Substitutions in a minibinder against a DUF86 protein

The target is a DUF86-containing protein from Desulfofervidus auxilii.

Target sequence: MILKERIIKERVKELKEVIENLKEISQLSQDEFVSSYKHYWLAERGLQLAAEILFDIGNHILAGYYKISAKDYEDILDKLKEMKVISPNLRNRLLGLGGFRNILVHEYLIIDRNKIYDELKTGLIDFEDFIKETISWLKKVK

Starting binder: DSRWMVLAQFLEFASEVRKIGGTDEEKIEEIFEEKLKILKENGLSEEDIEKFKEFAKQFLEKLREQ

Computed backbone of the complex, before any changes:
């Protein structure tokens, strides 16, 4: 229990750090972002890492507190909702995140830098809400 | 509604079109309809479906300019 909580809190801290870095990149103008491979590659990797940490947190919760082995990314989200770790609304907003992460691993699939920029401007709230709901759940599960 | 699902299906669409060389209009339409079906079956809103269609149109326009 105490060790499980520490691991989850550390992963949440890592996710917060990734999200803060992505927010810094999001402060660039659209022109500055799309004109430099440096920024858009960091954003792609940051989004990939954020998704990976999110699912790692989910697996730690499911395995550590509920003894559930999820079958894939979508099953992680379903099980987290079923155990009331995350709300149905957040689970629905996170649909497809695993597929998106898998696509980012294939570097040639990122064609439109403007779409990555849009995610930096508007998509990070989903990760922030996951952090918020995970922390709220952690307080309840004592 | 999920932005990640729209993006994932669009990026898969673009990848599959590139793998077939981007010139087989009949296959491109089949791929497009397959992704559209997935979005509809997952209950995404008309707004999200229109975003997918716009992404696909923009991608195909750029492909044809090459």

All structures and binding outcomes here are computed, and none is measured.

1. Relative to the starting binder, our working design, would Leu11Ile/Lys62Tyr be expected to raise or lower binding? Result: Lower it sharply, most likely. Binder Leu11, in helix 1, rests against target Phe100 and Ile103, while binder Lys62, in helix 3, has no stable target contact. The candidate cannot be placed reliably on the target, so neither substitution can be singled out. Both are dropped.

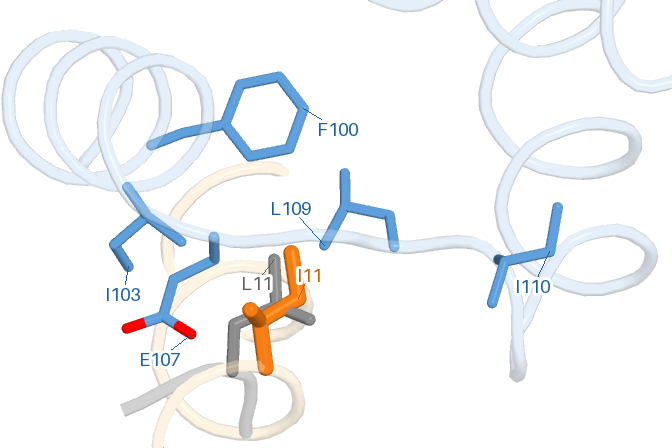
Leu11Ile, with the old side chain gray, the new one orange, and target residues, including Phe100 and Ile103, blue. Throughout, dashed lines are the polar contacts of just the one model drawn; some don't hold up in repeat predictions, and the text doesn't count them.

2. Two colleagues disagree about how the Arg3Tyr candidate compares with the working design. What is your opinion? Result: It is predicted to bind more poorly. Binder Arg3, in helix 1, forms a salt bridge with target Glu119 and hydrogen-bonds to target Thr122. Tyrosine lacks the positive charge, which may be why no dependable binding arrangement emerges. Arg3 stays.

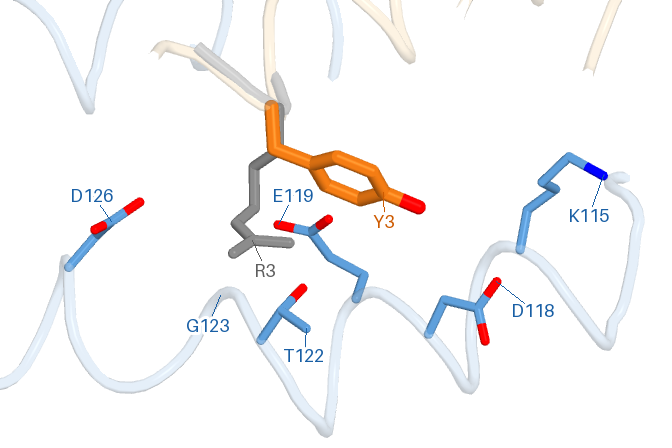
Arg3Tyr beside target Glu119, Thr122 and Gly123.

3. Following Asp1Ser, how does the binder compare with the working design? Result: It is predicted to bind better. At the binder's N-terminal tip, aspartate and serine alike only graze target Asn92 and Arg93, so the contacts do not explain the gain. Ser1 is carried forward.

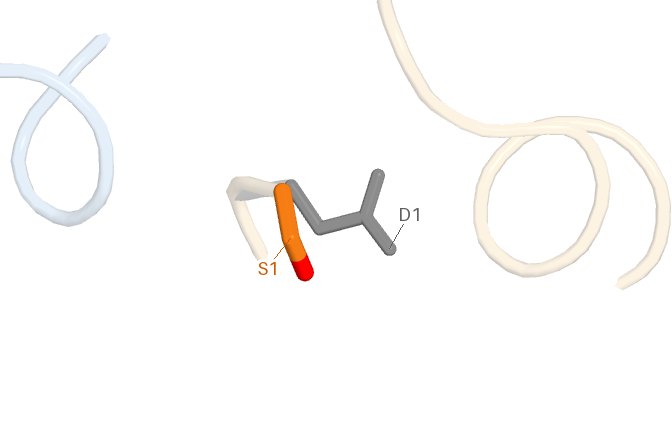
Asp1Ser, with no target residue close enough to draw.

4. If we swap in Gln9Ala, does the binder hold on any differently? Result: Yes, its predicted hold weakens. Neither side chain at this helix 1 position steadily touches the target. Binder Arg3 gains a hydrogen bond to the backbone of target Thr122, which hardly accounts for a loss. We keep Gln9.

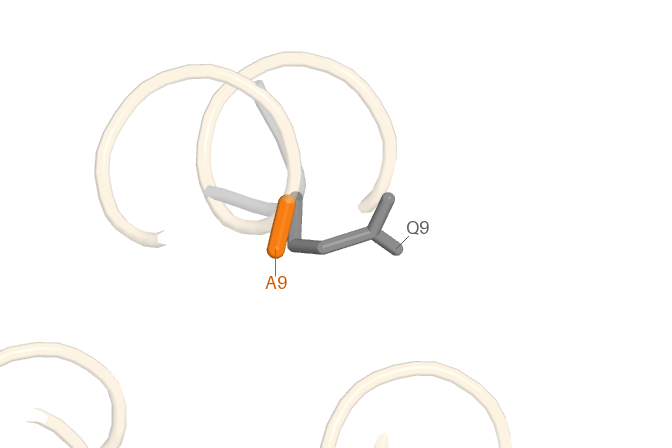
Gln9Ala, with no target residue within drawing range.

5. Consider Leu11Ile alone. Does it raise, lower or preserve binding? Result: It lowers predicted binding. Both side chains meet target Phe100, Ile103 and Ile111, so the partners are unchanged. Isoleucine branches closer to the backbone and may suit the helix or this hydrophobic patch less well. Leu11 remains.

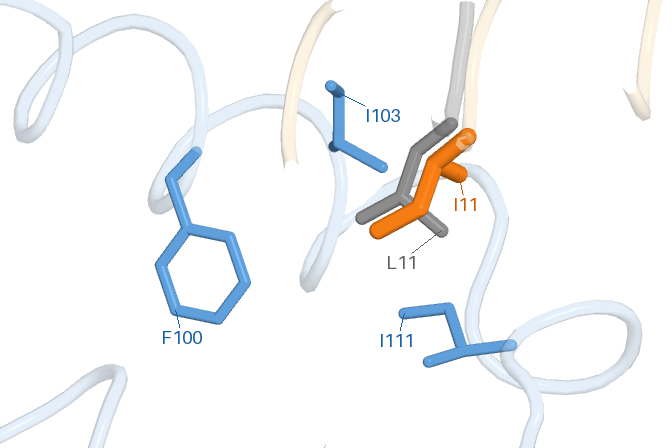
Leu11Ile with target Phe100, Ile103 and Ile111.

6. Would Arg18Gly be expected to raise or lower binding? Result: Neither; it would likely leave binding about the same. Binder Arg18, in helix 1, only brushes target Ile110, and glycine makes no lasting contact, so there seems little to lose. The working design is unchanged.

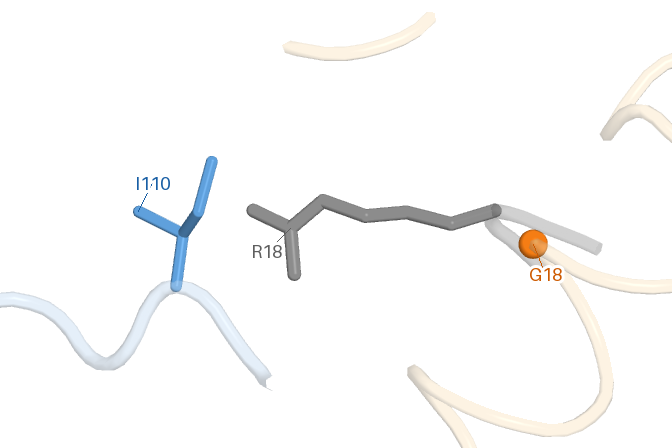
Arg18Gly near target Ile110.

7. A colleague asks whether the Phe10Val candidate binds more strongly or more poorly than the working design. What would you say? Result: More poorly, by prediction. Binder Phe10, in helix 1, lies against target Lys115. Valine loses that contact, probably because it is too short, and binder Ala8 also loses its packing against target Phe100. Valine is set aside.

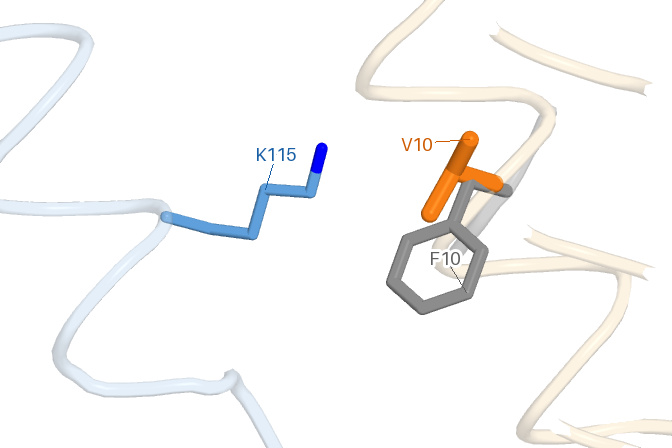
Phe10Val near target Lys115.

8. Following Gln58Ile, how does binding compare with that of the working design? Result: It is computed to be worse. Binder Gln58, in helix 3, just reaches target Lys115, whereas isoleucine has no consistent contact. A polar side chain may be preferable near that charge, but so faint a contact is thin evidence. Gln58 stays.

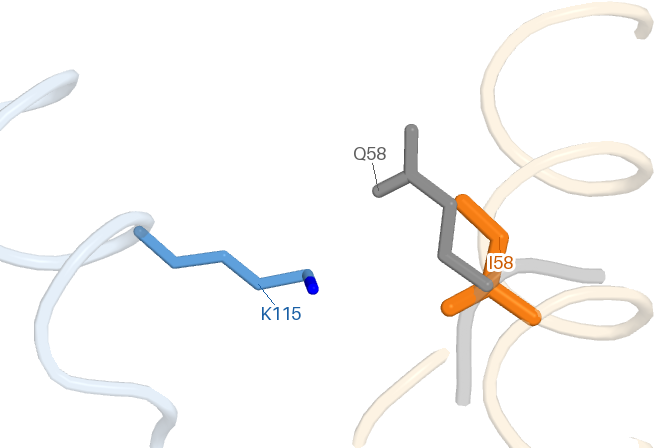
Gln58Ile with target Lys115.

9. If we swap in Ser15Ile, does the binder's hold change? Result: Yes, it is predicted to hold on better. Binder Ser15, in helix 1, hydrogen-bonds to target Glu107, and isoleucine packs against that residue instead. Covering the carbon portion of the glutamate may be worth more than a hydrogen bond for which water competes. Ile15 joins the working design.

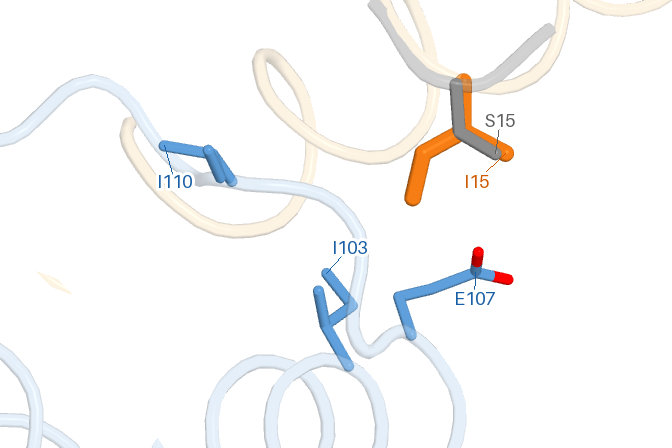
Ser15Ile among target Ile103, Glu107 and Ile110.

10. Consider Phe10Tyr. Does it raise, lower or preserve binding? Result: It raises modelled binding. Tyrosine keeps the contact with target Lys115 and adds both packing and a hydrogen bond with target Asp112. The added hydroxyl, a good partner for aspartate, plausibly explains the gain, even though binder Ser2 no longer nestles against target Arg93. Tyr10 is carried forward.

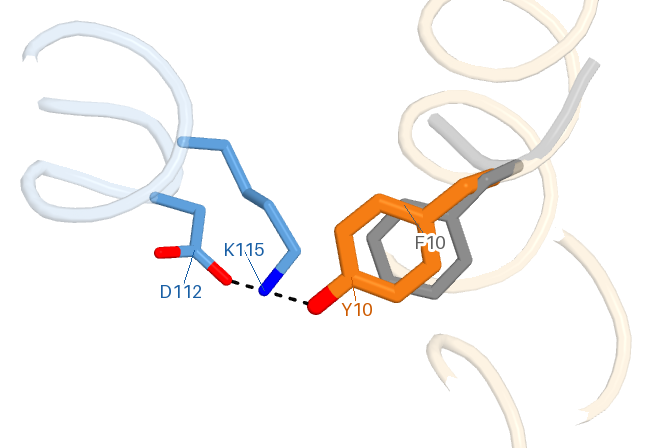
Phe10Tyr beside target Asp112 and Lys115.

11. Relative to the working design, would Ser2Arg be expected to raise or lower binding? Result: Lower it, most likely. Ser2, in the binder's opening loop, lightly touches target Asn92, Arg93 and Leu95. Arginine finds no steady partner, and packing is lost between binder Arg3 and target Thr122 and between binder Trp4 and target Leu94. The long, charged side chain may unsettle its neighbours. We keep Ser2.

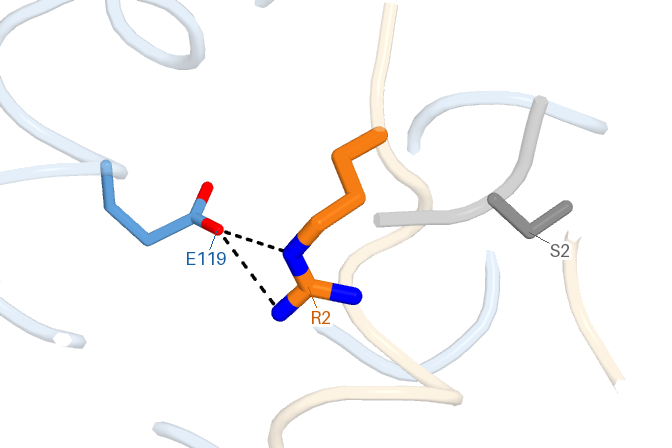
Ser2Arg with target Glu119, the old binder laid onto the new pose.

12. My colleague and I are debating what Trp4Ala does to binding. What is your view? Result: The candidate is predicted to bind far more poorly. Binder Trp4, in helix 1, sits among target Leu94, Gly96, Leu97, Phe100, Glu119, Gly123 and Phe127, and hydrogen-bonds to target Asp126. Alanine presumably leaves this largely hydrophobic pocket empty, and the candidate has no reliable placement. Trp4 stays.

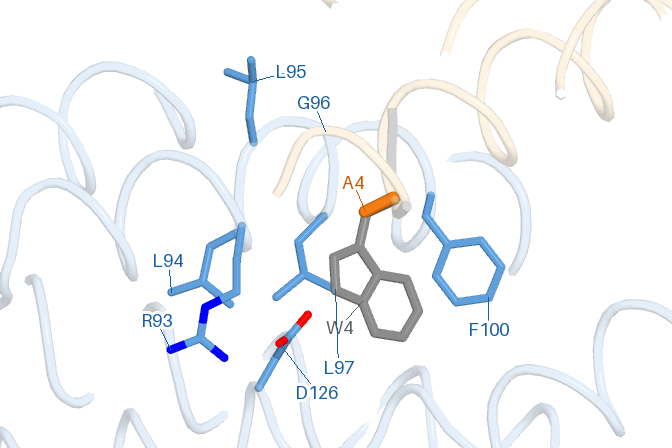
Trp4Ala laid onto the earlier design's pose, with target Leu94, Leu97, Phe100 and Asp126.

13. Following Tyr10Arg/Glu12Asp, how does the binder compare with the working design? Result: Its predicted binding is far worse. Arginine gives up tyrosine's contacts with target Asp112 and puts a positive charge beside target Lys115, against which binder Leu7 and Phe55 no longer pack. Also in helix 1, binder Glu12 leans on target Ile103, which the shorter aspartate scarcely reaches. Repulsion and lost packing may both contribute, and neither substitution is kept.

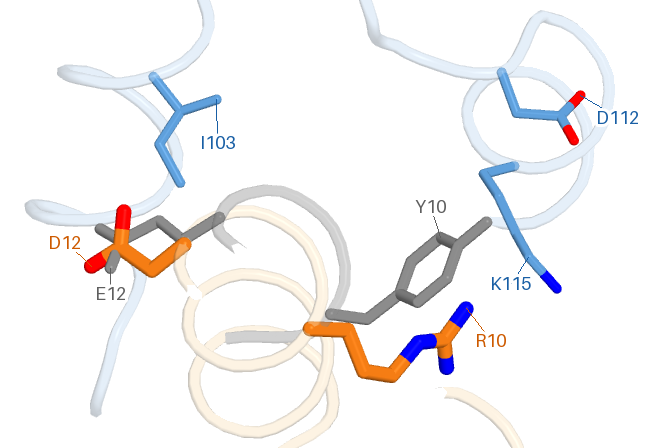
Tyr10Arg/Glu12Asp with target Ile103, Asp112 and Lys115.

14. If we swap in Glu12Arg/Ala14Thr, does the binder hold on any differently? Result: Yes, its computed hold improves. Binder Arg12 retains the packing against target Ile103 and adds a salt bridge to target Glu107. At position 14, in the same helix, neither residue steadily meets the target. The new charge pair is a plausible cause, but no candidate separates the two substitutions. Both are carried forward.

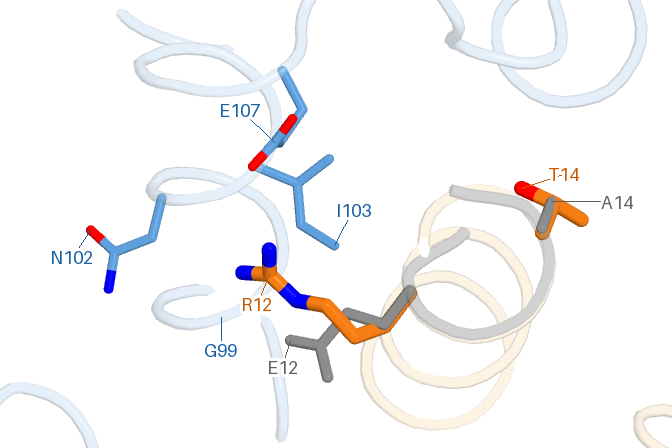
Glu12Arg/Ala14Thr with target Gly99, Asn102, Ile103 and Glu107.

15. Consider Asn42Met. Does it raise, lower or preserve binding? Result: It roughly preserves predicted binding. Binder Asn42, in helix 2, skims target Leu95, and methionine settles against it. The hydrophobic pairing makes chemical sense but apparently adds little, so Asn42 remains.

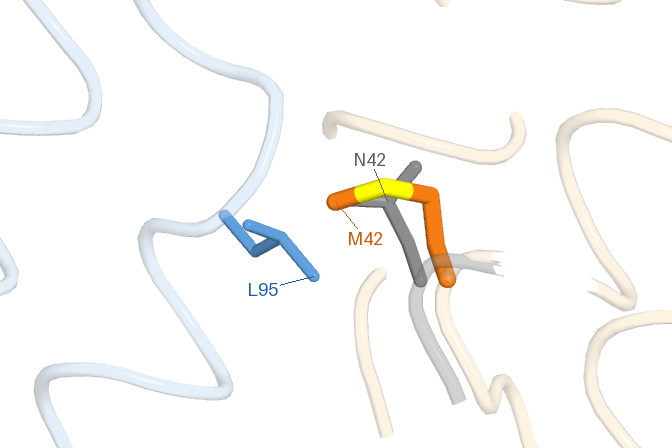
Asn42Met beside target Leu95.

16. Would Met5Phe/Phe55Ser be expected to raise or lower binding? Result: Neither; binding would likely be comparable. In helix 1, binder Phe5 keeps methionine's backbone hydrogen bond with target Leu95 and its packing against target Leu95 and Gly96. In helix 3, Ser55 hydrogen-bonds to target Lys115 where phenylalanine packs against it. Binder Ser2 and Arg3 gain contacts with target Leu95 and Thr122, respectively, while binder Arg12 loses its salt bridge. These changes may offset one another, and the pair is not adopted.

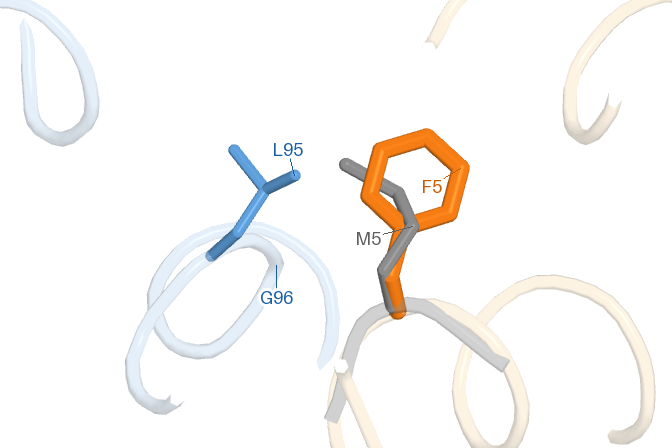
Met5Phe beside target Leu95 and Gly96.

17. A colleague would value your opinion on Trp4Tyr: does it bind more strongly than the working design, more poorly or comparably? Result: Far more poorly, according to the prediction. Tyrosine keeps part of the pocket but loses target Gly123 and Phe127, and hydrogen-bonds to target Glu119 instead of Asp126. Binder Arg3 gains a salt bridge to target Asp126 but leaves target Thr122 and Gly123. As with alanine, tryptophan's size and shape seem to be missed. Trp4 stays.

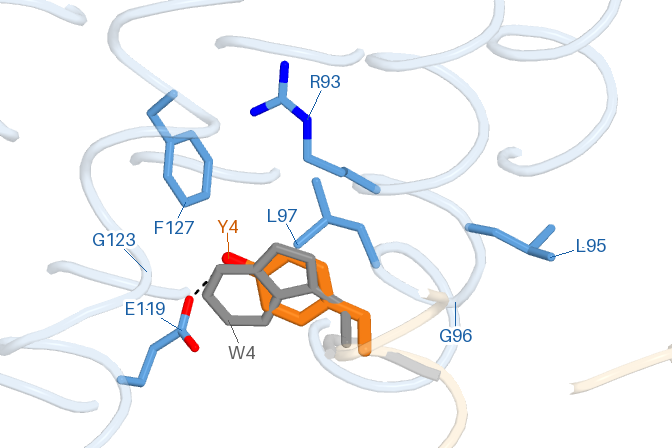
Trp4Tyr among target Leu97, Glu119, Gly123 and Phe127.

18. Following Met5Phe/Glu54Asp, how does the binder compare with the working design? Result: It is predicted to bind comparably. Phenylalanine again preserves the contacts with target Leu95 and Gly96, including the backbone hydrogen bond, which needs no particular side chain. Neither acidic residue at binder position 54, in helix 3, consistently touches the target. Position 5 appears to tolerate either hydrophobic residue, and the working design stands.

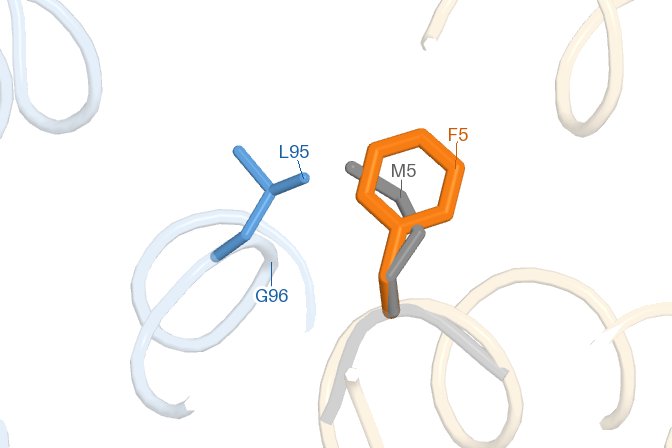
Met5Phe with target Leu95 and Gly96.

The best design overall is candidate 14, which carries Asp1Ser/Phe10Tyr/Glu12Arg/Ala14Thr/Ser15Ile. It is predicted to bind far better than the starting binder, and its interface is modelled with confidence.

Final binder: SSRWMVLAQYLRFTIEVRKIGGTDEEKIEEIFEEKLKILKENGLSEEDIEKFKEFAKQFLEKLREQ

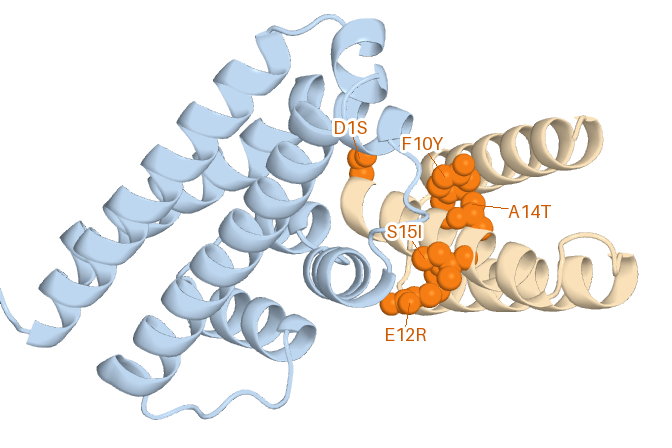
The whole final complex, with the target pale blue, the binder pale orange and the side chains that differ from the start as orange spheres.

What, then, does this target want from a binder? The predictions favor an interface carried by helix 1. Binder Trp4 fills the pocket around target Leu97, Phe100 and Phe127, with binder Arg3 alongside to pair with target Glu119. Position 5 accepts methionine or phenylalanine against target Leu95, while binder Leu7, Ala8 and Leu11 cover target Phe100. Further along, the predictions favor tyrosine at 10 to reach target Asp112 and Lys115, and isoleucine at 15 against target Glu107. Binder Arg12 and Lys19 both form salt bridges with that glutamate, although Arg12's benefit is seen only together with Thr14.

The predictions argue against smaller side chains at binder position 4, tyrosine at 3, arginine at 2, valine at 10, isoleucine at 11 and, probably, a positive charge beside target Lys115. They also favor binder Ser1, Gln9 and Gln58, for reasons the contacts do not reveal.